A tyrosine on a β-strand of bacterial gluconokinase, near a phenylalanine and a leucine-bearing helix, marked the site examined here. The binder was a 68-residue minibinder. All structures and all effects on binding described below were computed, not measured.

Target sequence: MMAQEQSSKICIIMGVSGSGKSTIGKLLSQELGWQFYDGDDFHPLENVEKMKQGIALNDADREPWLKALRRLIDNLQTQQENGIIACSALKENYRELLQGNDDNIIFIYLQGSFETIRKRLLHREGHFMKENLLNSQLETLETPHNAIVVDISLSPQEMVDKIIAYLQPKFDGYPL

Starting binder: QLSEAEIRRRERQAAYEILAPLVARYERERAEARRRAGPRGRYGRSFNGPGYQVAKIQLQQAIDYLAQ

Here is the predicted structure of the unmutated complex.
Amino acid sequence: MMAQEQSSKICIIMGVSGSGKSTIGKLLSQELGWQFYDGDDFHPLENVEKMKQGIALNDADREPWLKALRRLIDNLQTQQENGIIACSALKENYRELLQGNDDNIIFIYLQGSFETIRKRLLHREGHFMKENLLNSQLETLETPHNAIVVDISLSPQEMVDKIIAYLQPKFDGYPL
Amino acid sequence: QLSEAEIRRRERQAAYEILAPLVARYERERAEARRRAGPRGRYGRSFNGPGYQVAKIQLQQAIDYLAQ
Repeated sequence: MMAQEQSSKICIIMGVSGSGKSTIGKLLSQELGWQFYDGDDFHPLENVEKMKQGIALNDADREPWLKALRRLIDNLQTQQENGIIACSALKENYRELLQGNDDNIIFIYLQGSFETIRKRLLHREGHFMKENLLNSQLETLETPHNAIVVDISLSPQEMVDKIIAYLQPKFDGYPL
Repeated sequence: QLSEAEIRRRERQAAYEILAPLVARYERERAEARRRAGPRGRYGRSFNGPGYQVAKIQLQQAIDYLAQ
């Protein structure tokens, strides 16, 4: 009887739009050799159309999206694959749905002030985020209690280095 | 007036038209992922690129939608 292998490790990079989830997720993906998934790619078509029209999503709109992300996590675990998922995950019940009963889901919260994030969004050429939408996301955010918290005032590489340093003890027995 | 048999036939044709391109994409992405698969980093093997999982989930979503 062969010993069981370690279970899949899933990092969920959370935070408001403009906090750097994709940038950090892609860098972390390069460092770890894990596949990066943009959570927004898993929206049903109805949500994509709403977002193209500038219509905010409500909780009913998010339910099938969050279920699709849970299916992604389940698929990765069945395939014994690690993964990095960018997902805003602003409310605790969203995080609970993604977590399920798994101990192998690690939330990484990219924390930044309204002003820091607003400045970064204004510096993106050809891209604007209305302050009301950013403010709404920050008001919706329920601060996570069991996440790795990383300040977005750090450079992207410094943020990745801190994330990897946190992850190293959780992977003792397997090199990062 | 359409019979029940004709209604079911039209429903199956509509479902086929929705699902066929999704199945084709899923099979293409699965084959591509297997071609790219290999050692990646020191934490295990992974499929290359996100397209396989996106295509798989999109197909699953369409199946769920058509089943309601």

The model could not place the starting design on the target with confidence, so its residues had no dependable contacts. Trial 1 made two mutations in it, R42F in the binder's loop and I57N in its second helix. The prediction was essentially unchanged. Adding an aromatic ring at one position while removing a hydrophobic side chain at another left the placement unresolved.

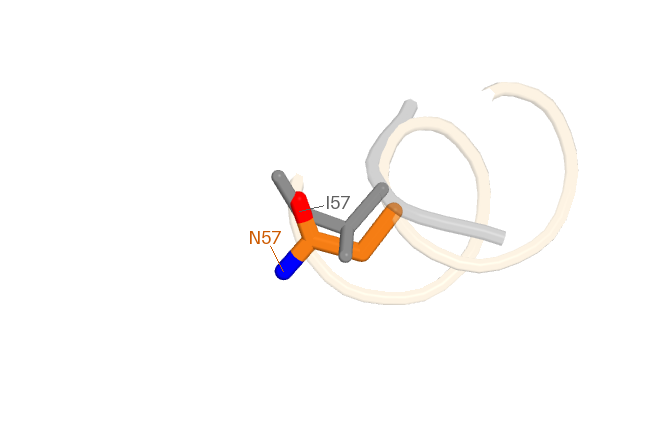
I57N, with the old binder laid onto the new pose, the old side chain gray and the new one orange; target residues, blue in close-ups, are too distant to be drawn. These views use one predicted model apiece and draw its polar contacts as dashes; the text follows the consensus of the predictions, so the two can differ.

Trial 2 paired I57Y with D64E, enlarging a hydrophobic residue and lengthening an acidic one on the second helix. It came out behind the start in the prediction. No reliable complex emerged to show why.

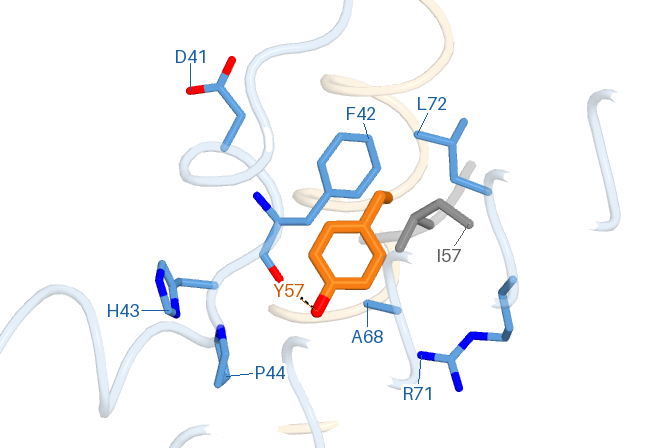
I57Y with target residues including Phe42, Ala68, Arg71 and Leu72.

In trial 3, Q53R and Q60G replaced two glutamines on the same helix. The calculation disfavored the pair, and the docking remained uncertain. Glycine may have loosened the helix, but its effect could not be separated from that of the added charge.

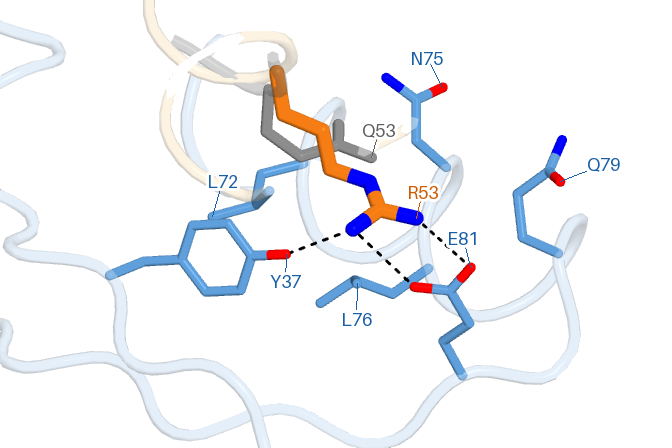
Q53R with target residues including Tyr37, Leu72, Leu76 and Gln79.

Trial 4 moved a tyrosine two turns along that helix through Y52Q and Q60Y. Predicted affinity decreased, with no trustworthy contacts to explain the drop.

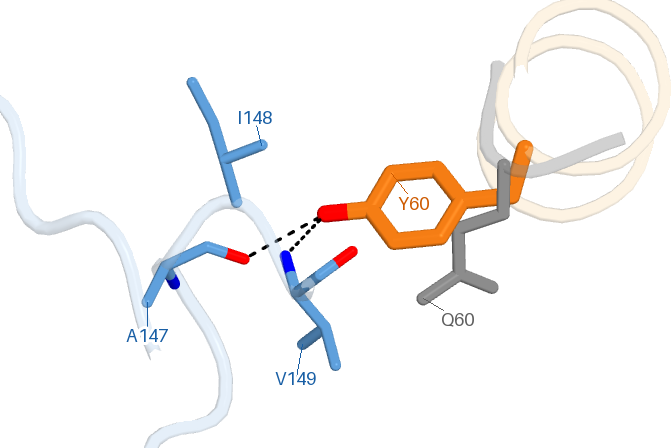
Q60Y with target Ala147, Ile148 and Val149, the old binder laid onto the new pose.

D64Y, alone in trial 5, exchanged an acid near the binder's C-terminus for an aromatic ring. By the model, this variant was less likely to bind. It too lacked a settled position, so the reason aspartate was preferred was unclear.

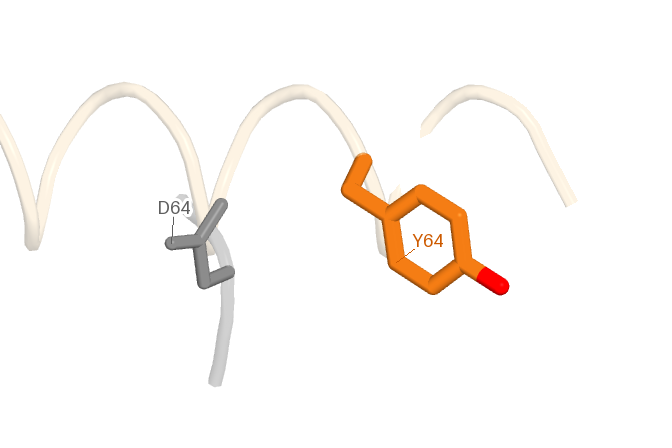
D64Y, with the old binder laid onto the new pose and no target residue near enough to draw.

Trial 6 put two tyrosines into the binder's loop with R40Y and F47Y. The calculation rated it about level with the start, and the binding geometry stayed in doubt.

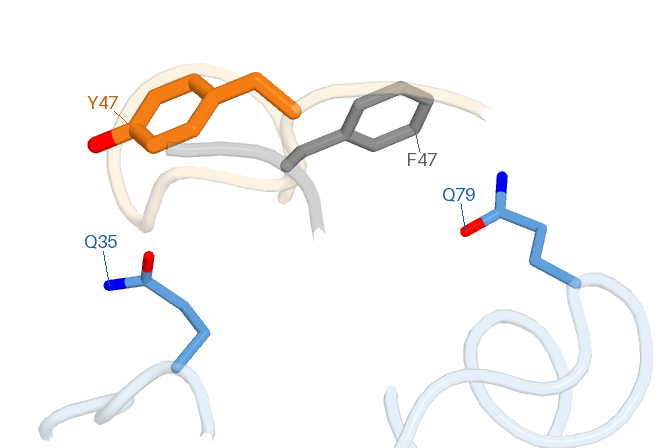
F47Y with target Gln35 and Gln79.

Trial 7 used Q60M to swap a polar amide for a nonpolar chain of similar length. It was expected neither to help nor to hurt. The placement was still ambiguous, and the start remained the best design so far.

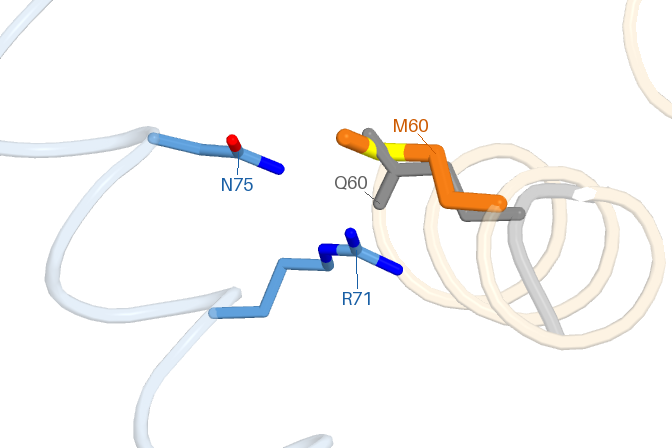
Q60M with target Arg71 and Asn75.

Trial 8 combined E11Q in the first helix with G49Q near the beginning of the second. This design came out ahead in the prediction, and both mutations were carried forward. The binder now had a defined position, in which its Gln49 grazed target Gln35 and its Gln11 made no lasting contact. So little contact hardly explained the gain. Replacing glycine may have steadied the helix, and removing a negative charge may have suited a site with several acidic residues.

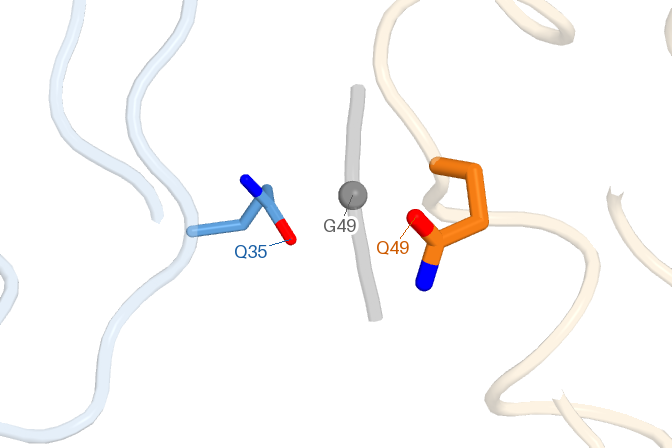
G49Q with target Gln35.

Trial 9 introduced P50R, where the binder's proline had rested against target Gln35 and Tyr37. Predicted affinity increased, making this the best design so far. Arg50 kept both contacts and added a salt bridge to target Asp41.

The binder also shifted. Its Arg8 met target Glu46, its Arg12 formed a salt bridge with that glutamate, and its Arg30 reached target Gln79. In exchange, binder Asn48 lost a backbone hydrogen bond to target Tyr37, while binder Gln53 and Val54 left target Phe42 and Asp41, respectively. Arginine probably suited position 50 because its long stem could pack while its charged tip reached the acid, although the shift may have contributed too.

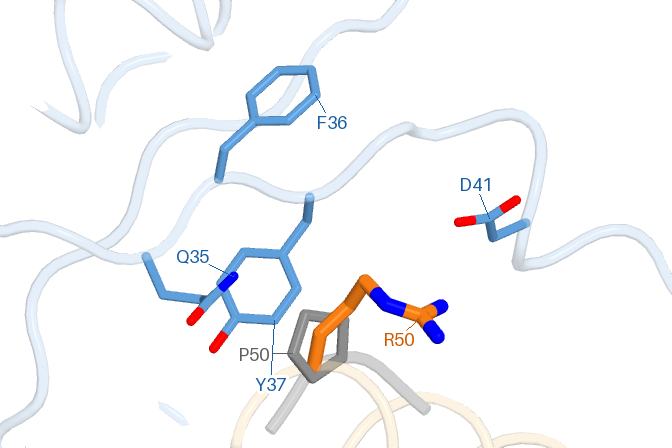
P50R with target Gln35, Phe36, Tyr37 and Asp41.

Trial 10 replaced two binder arginines through R8N and R50F. Arg8 had packed and formed a salt bridge with target Glu46, and Arg50 had paired with Asp41 while lying against Gln35 and Tyr37. The change was expected to hurt and was not kept. Asn8 had no stable partner, and Phe50 preserved the packing without the salt bridge. Lost charge pairing was the likely cause, though the cost could not be assigned to either position alone.

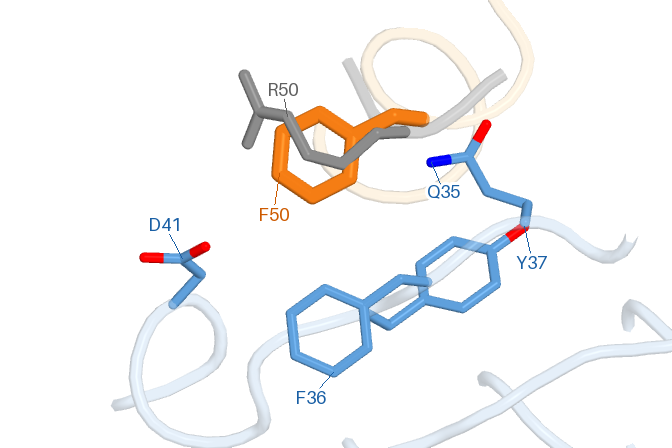
R50F with target Gln35, Phe36, Tyr37 and Asp41.

In trial 11, A14R changed a first-helix alanine that had no persistent contact with the target. Predicted affinity stayed about the same, and alanine was retained. Arg14 found no partner either, suggesting that extra positive charge did little without an acid to pair with.

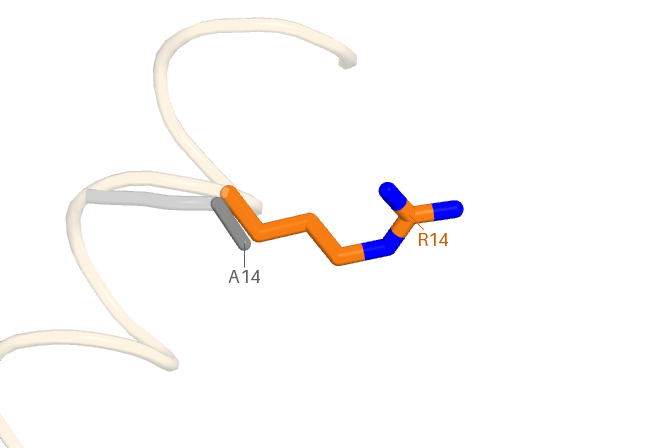
A14R, with no target residue near enough to draw.

Trial 12 made P39R in the binder's loop, where the proline likewise had no steady hold on the target. The calculation strongly disfavored it. Arg39 gained no lasting contact, while binder Arg8 lost its packing against target Glu46 and binder Tyr43 lost a hydrogen bond to target Glu81. Proline's rigidity may have maintained a loop shape that positioned other parts of the binder.

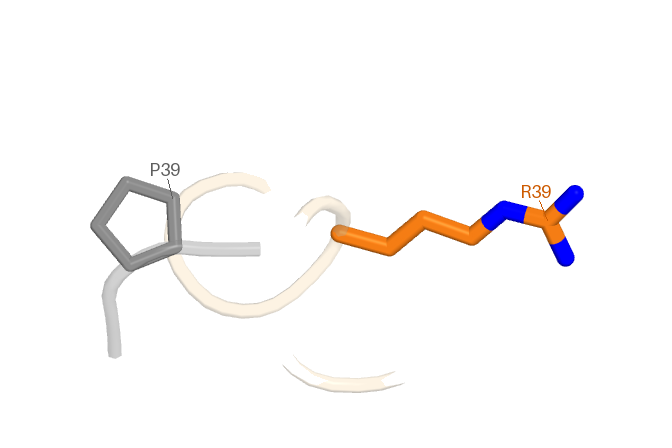
P39R, with the old binder laid onto the new pose and no target residue within drawing range.

Trial 13 brought in two methionines, R30M and I57M. Binder Arg30 had leaned on target Gln79, and Ile57 had sat against target Phe42, Ala68 and Arg71. The variant fell far behind the best design so far in the prediction, and the model could no longer place it reliably. A flexible methionine may have fitted that patch less well than branched isoleucine, but losing Arg30 could also have been responsible.

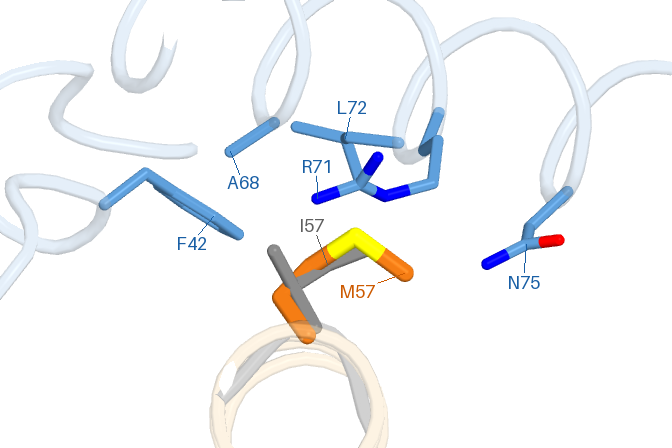
I57M with target Phe42, Ala68, Arg71, Leu72 and Asn75.

Trial 14 tested Q49S, shortening a binder glutamine that by then lay against target Gln35. The model judged this design much less likely to bind, and its docking became uncertain. As a single mutation, it showed that position 49 mattered to the prediction. Serine probably lacked glutamine's reach or its tendency to support a helix, shortcomings shared by the original glycine.

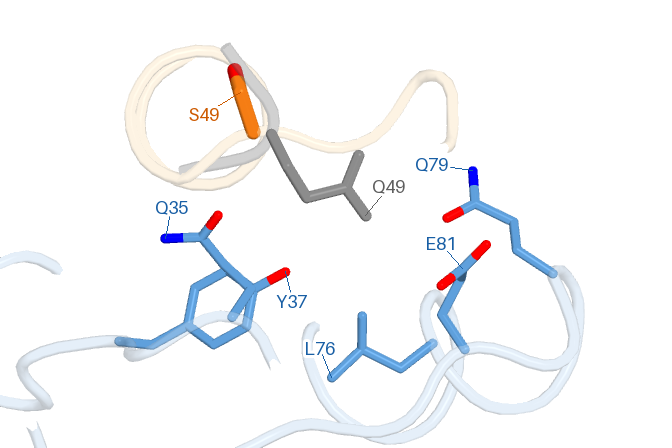
Q49S with target residues including Gln35, Tyr37 and Gln79.

Trial 15 joined R12Y with Q53M. Binder Arg12 had formed a salt bridge with target Glu46, while Gln53 had packed against target Tyr37 and Leu72 and hydrogen-bonded to Asn75 and Gln79. The calculation favored the pair, and the variant became the best design so far.

Tyr12 lay against target Leu45 and Glu46, hydrogen-bonding to the leucine's backbone and to the glutamate. Met53 nestled among target Tyr37, Leu72, Asn75, Leu76 and Gln79. Binder Gln49 gained hydrogen bonds to target Tyr37 and Gln79, and binder Lys56 gained one to Asn75, although binder Tyr52 lost its bond to Gln79. Methionine plausibly matched the leucine-lined patch better than an amide did, with its neighbors taking over the polar partners. Neither mutation was tested alone, so the credit could not be divided.

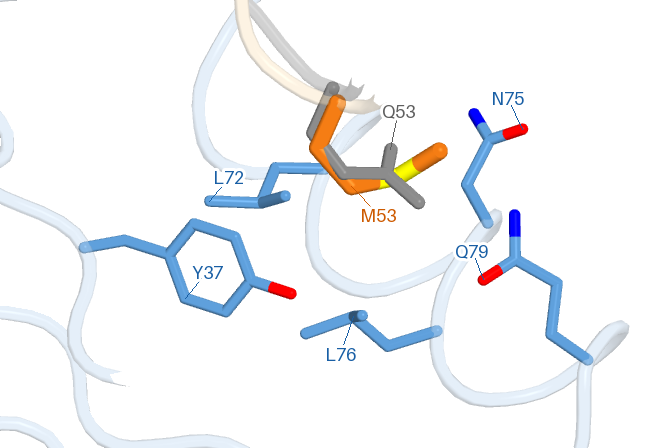
Q53M with target Tyr37, Leu72, Asn75, Leu76 and Gln79.

Trial 16 applied R30K and Y52N to binder residues near target Gln79, which Arg30 had packed against and Tyr52 had only brushed. Predicted affinity decreased. Lys30 scarcely reached Gln79, Asn52 made no steady contact, and binder Gln49 lost its hydrogen bonds to target Tyr37 and Gln79. The larger original side chains may have braced this edge of the interface.

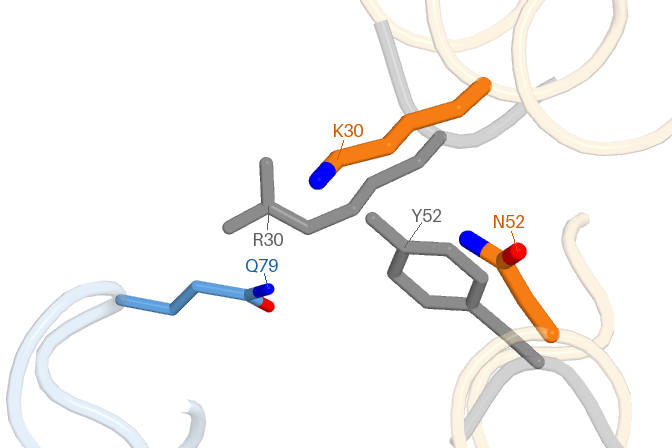
R30K and Y52N with target Gln79.

Trial 17 changed the same two residues beside target Gln79, this time with R30N and Y52Q. It also came out behind in the prediction. Neither new side chain held on to the target, and binder Gln49 lost the same hydrogen bonds along with its contact with target Gln35. Together, the two trials suggested that Arg30, Tyr52 or both helped keep Gln49 in place.

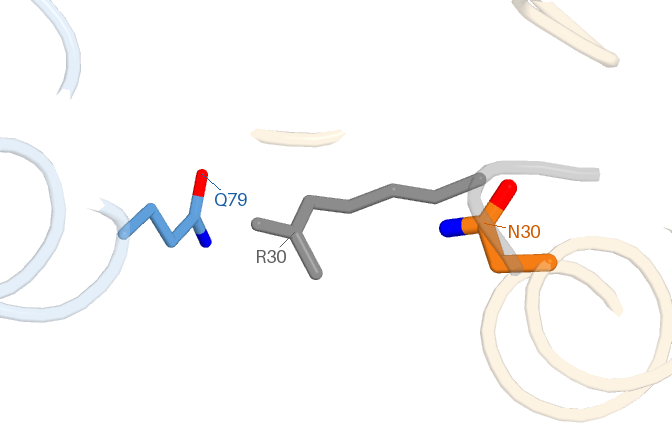
R30N with target Gln79.

The best design overall came from trial 15 and carried E11Q, R12Y, G49Q, P50R and Q53M. It finished far ahead of the start in the prediction, with a confidently modelled interface.

Final binder: QLSEAEIRRRQYQAAYEILAPLVARYERERAEARRRAGPRGRYGRSFNQRGYMVAKIQLQQAIDYLAQ

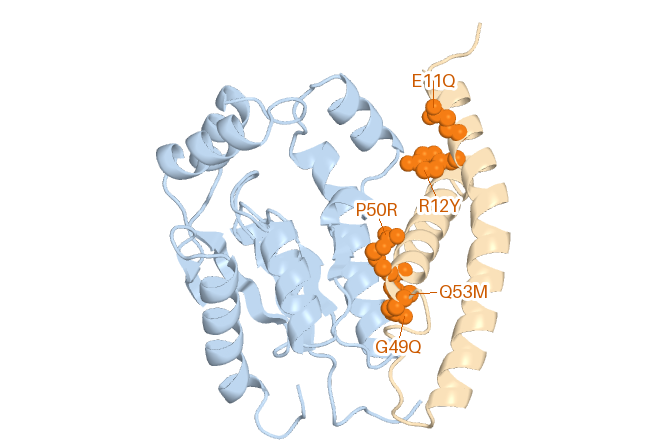
The whole final complex, with the target pale blue, the binder pale orange and the side chains that differ from the start as orange spheres.

The predictions favored a binder helix with a hydrophobic center: methionine at position 53 against target Tyr37, Leu72 and Leu76, and isoleucine at 57 against target Phe42, Ala68 and Leu72, with binder Val54 also touching Phe42. The clearest single-mutation evidence supported long polar side chains beside that center, namely glutamine at 49, bonding to target Tyr37 and Gln79, and arginine at 50, pairing with target Asp41. Further along the modelled helix, binder Lys56 bonded to target Asn75, Gln58 and Gln61 bonded to the target backbone at Asp41 and Phe42, and Asp64 paired with target Arg71. On the binder's first helix, the favored design had Arg8 and Tyr12 at target Glu46 and Arg30 at target Gln79.

The calculations argued against shortening binder Gln49 to serine or replacing the loop's Pro39 with arginine, even though that proline made no steady contact. On the less specific evidence of paired mutations, they also argued against removing the arginines at 8 and 50 together, or replacing Arg30 along with Tyr52 or Ile57. Added positive charge was predicted to help only where it met an acidic partner on the target.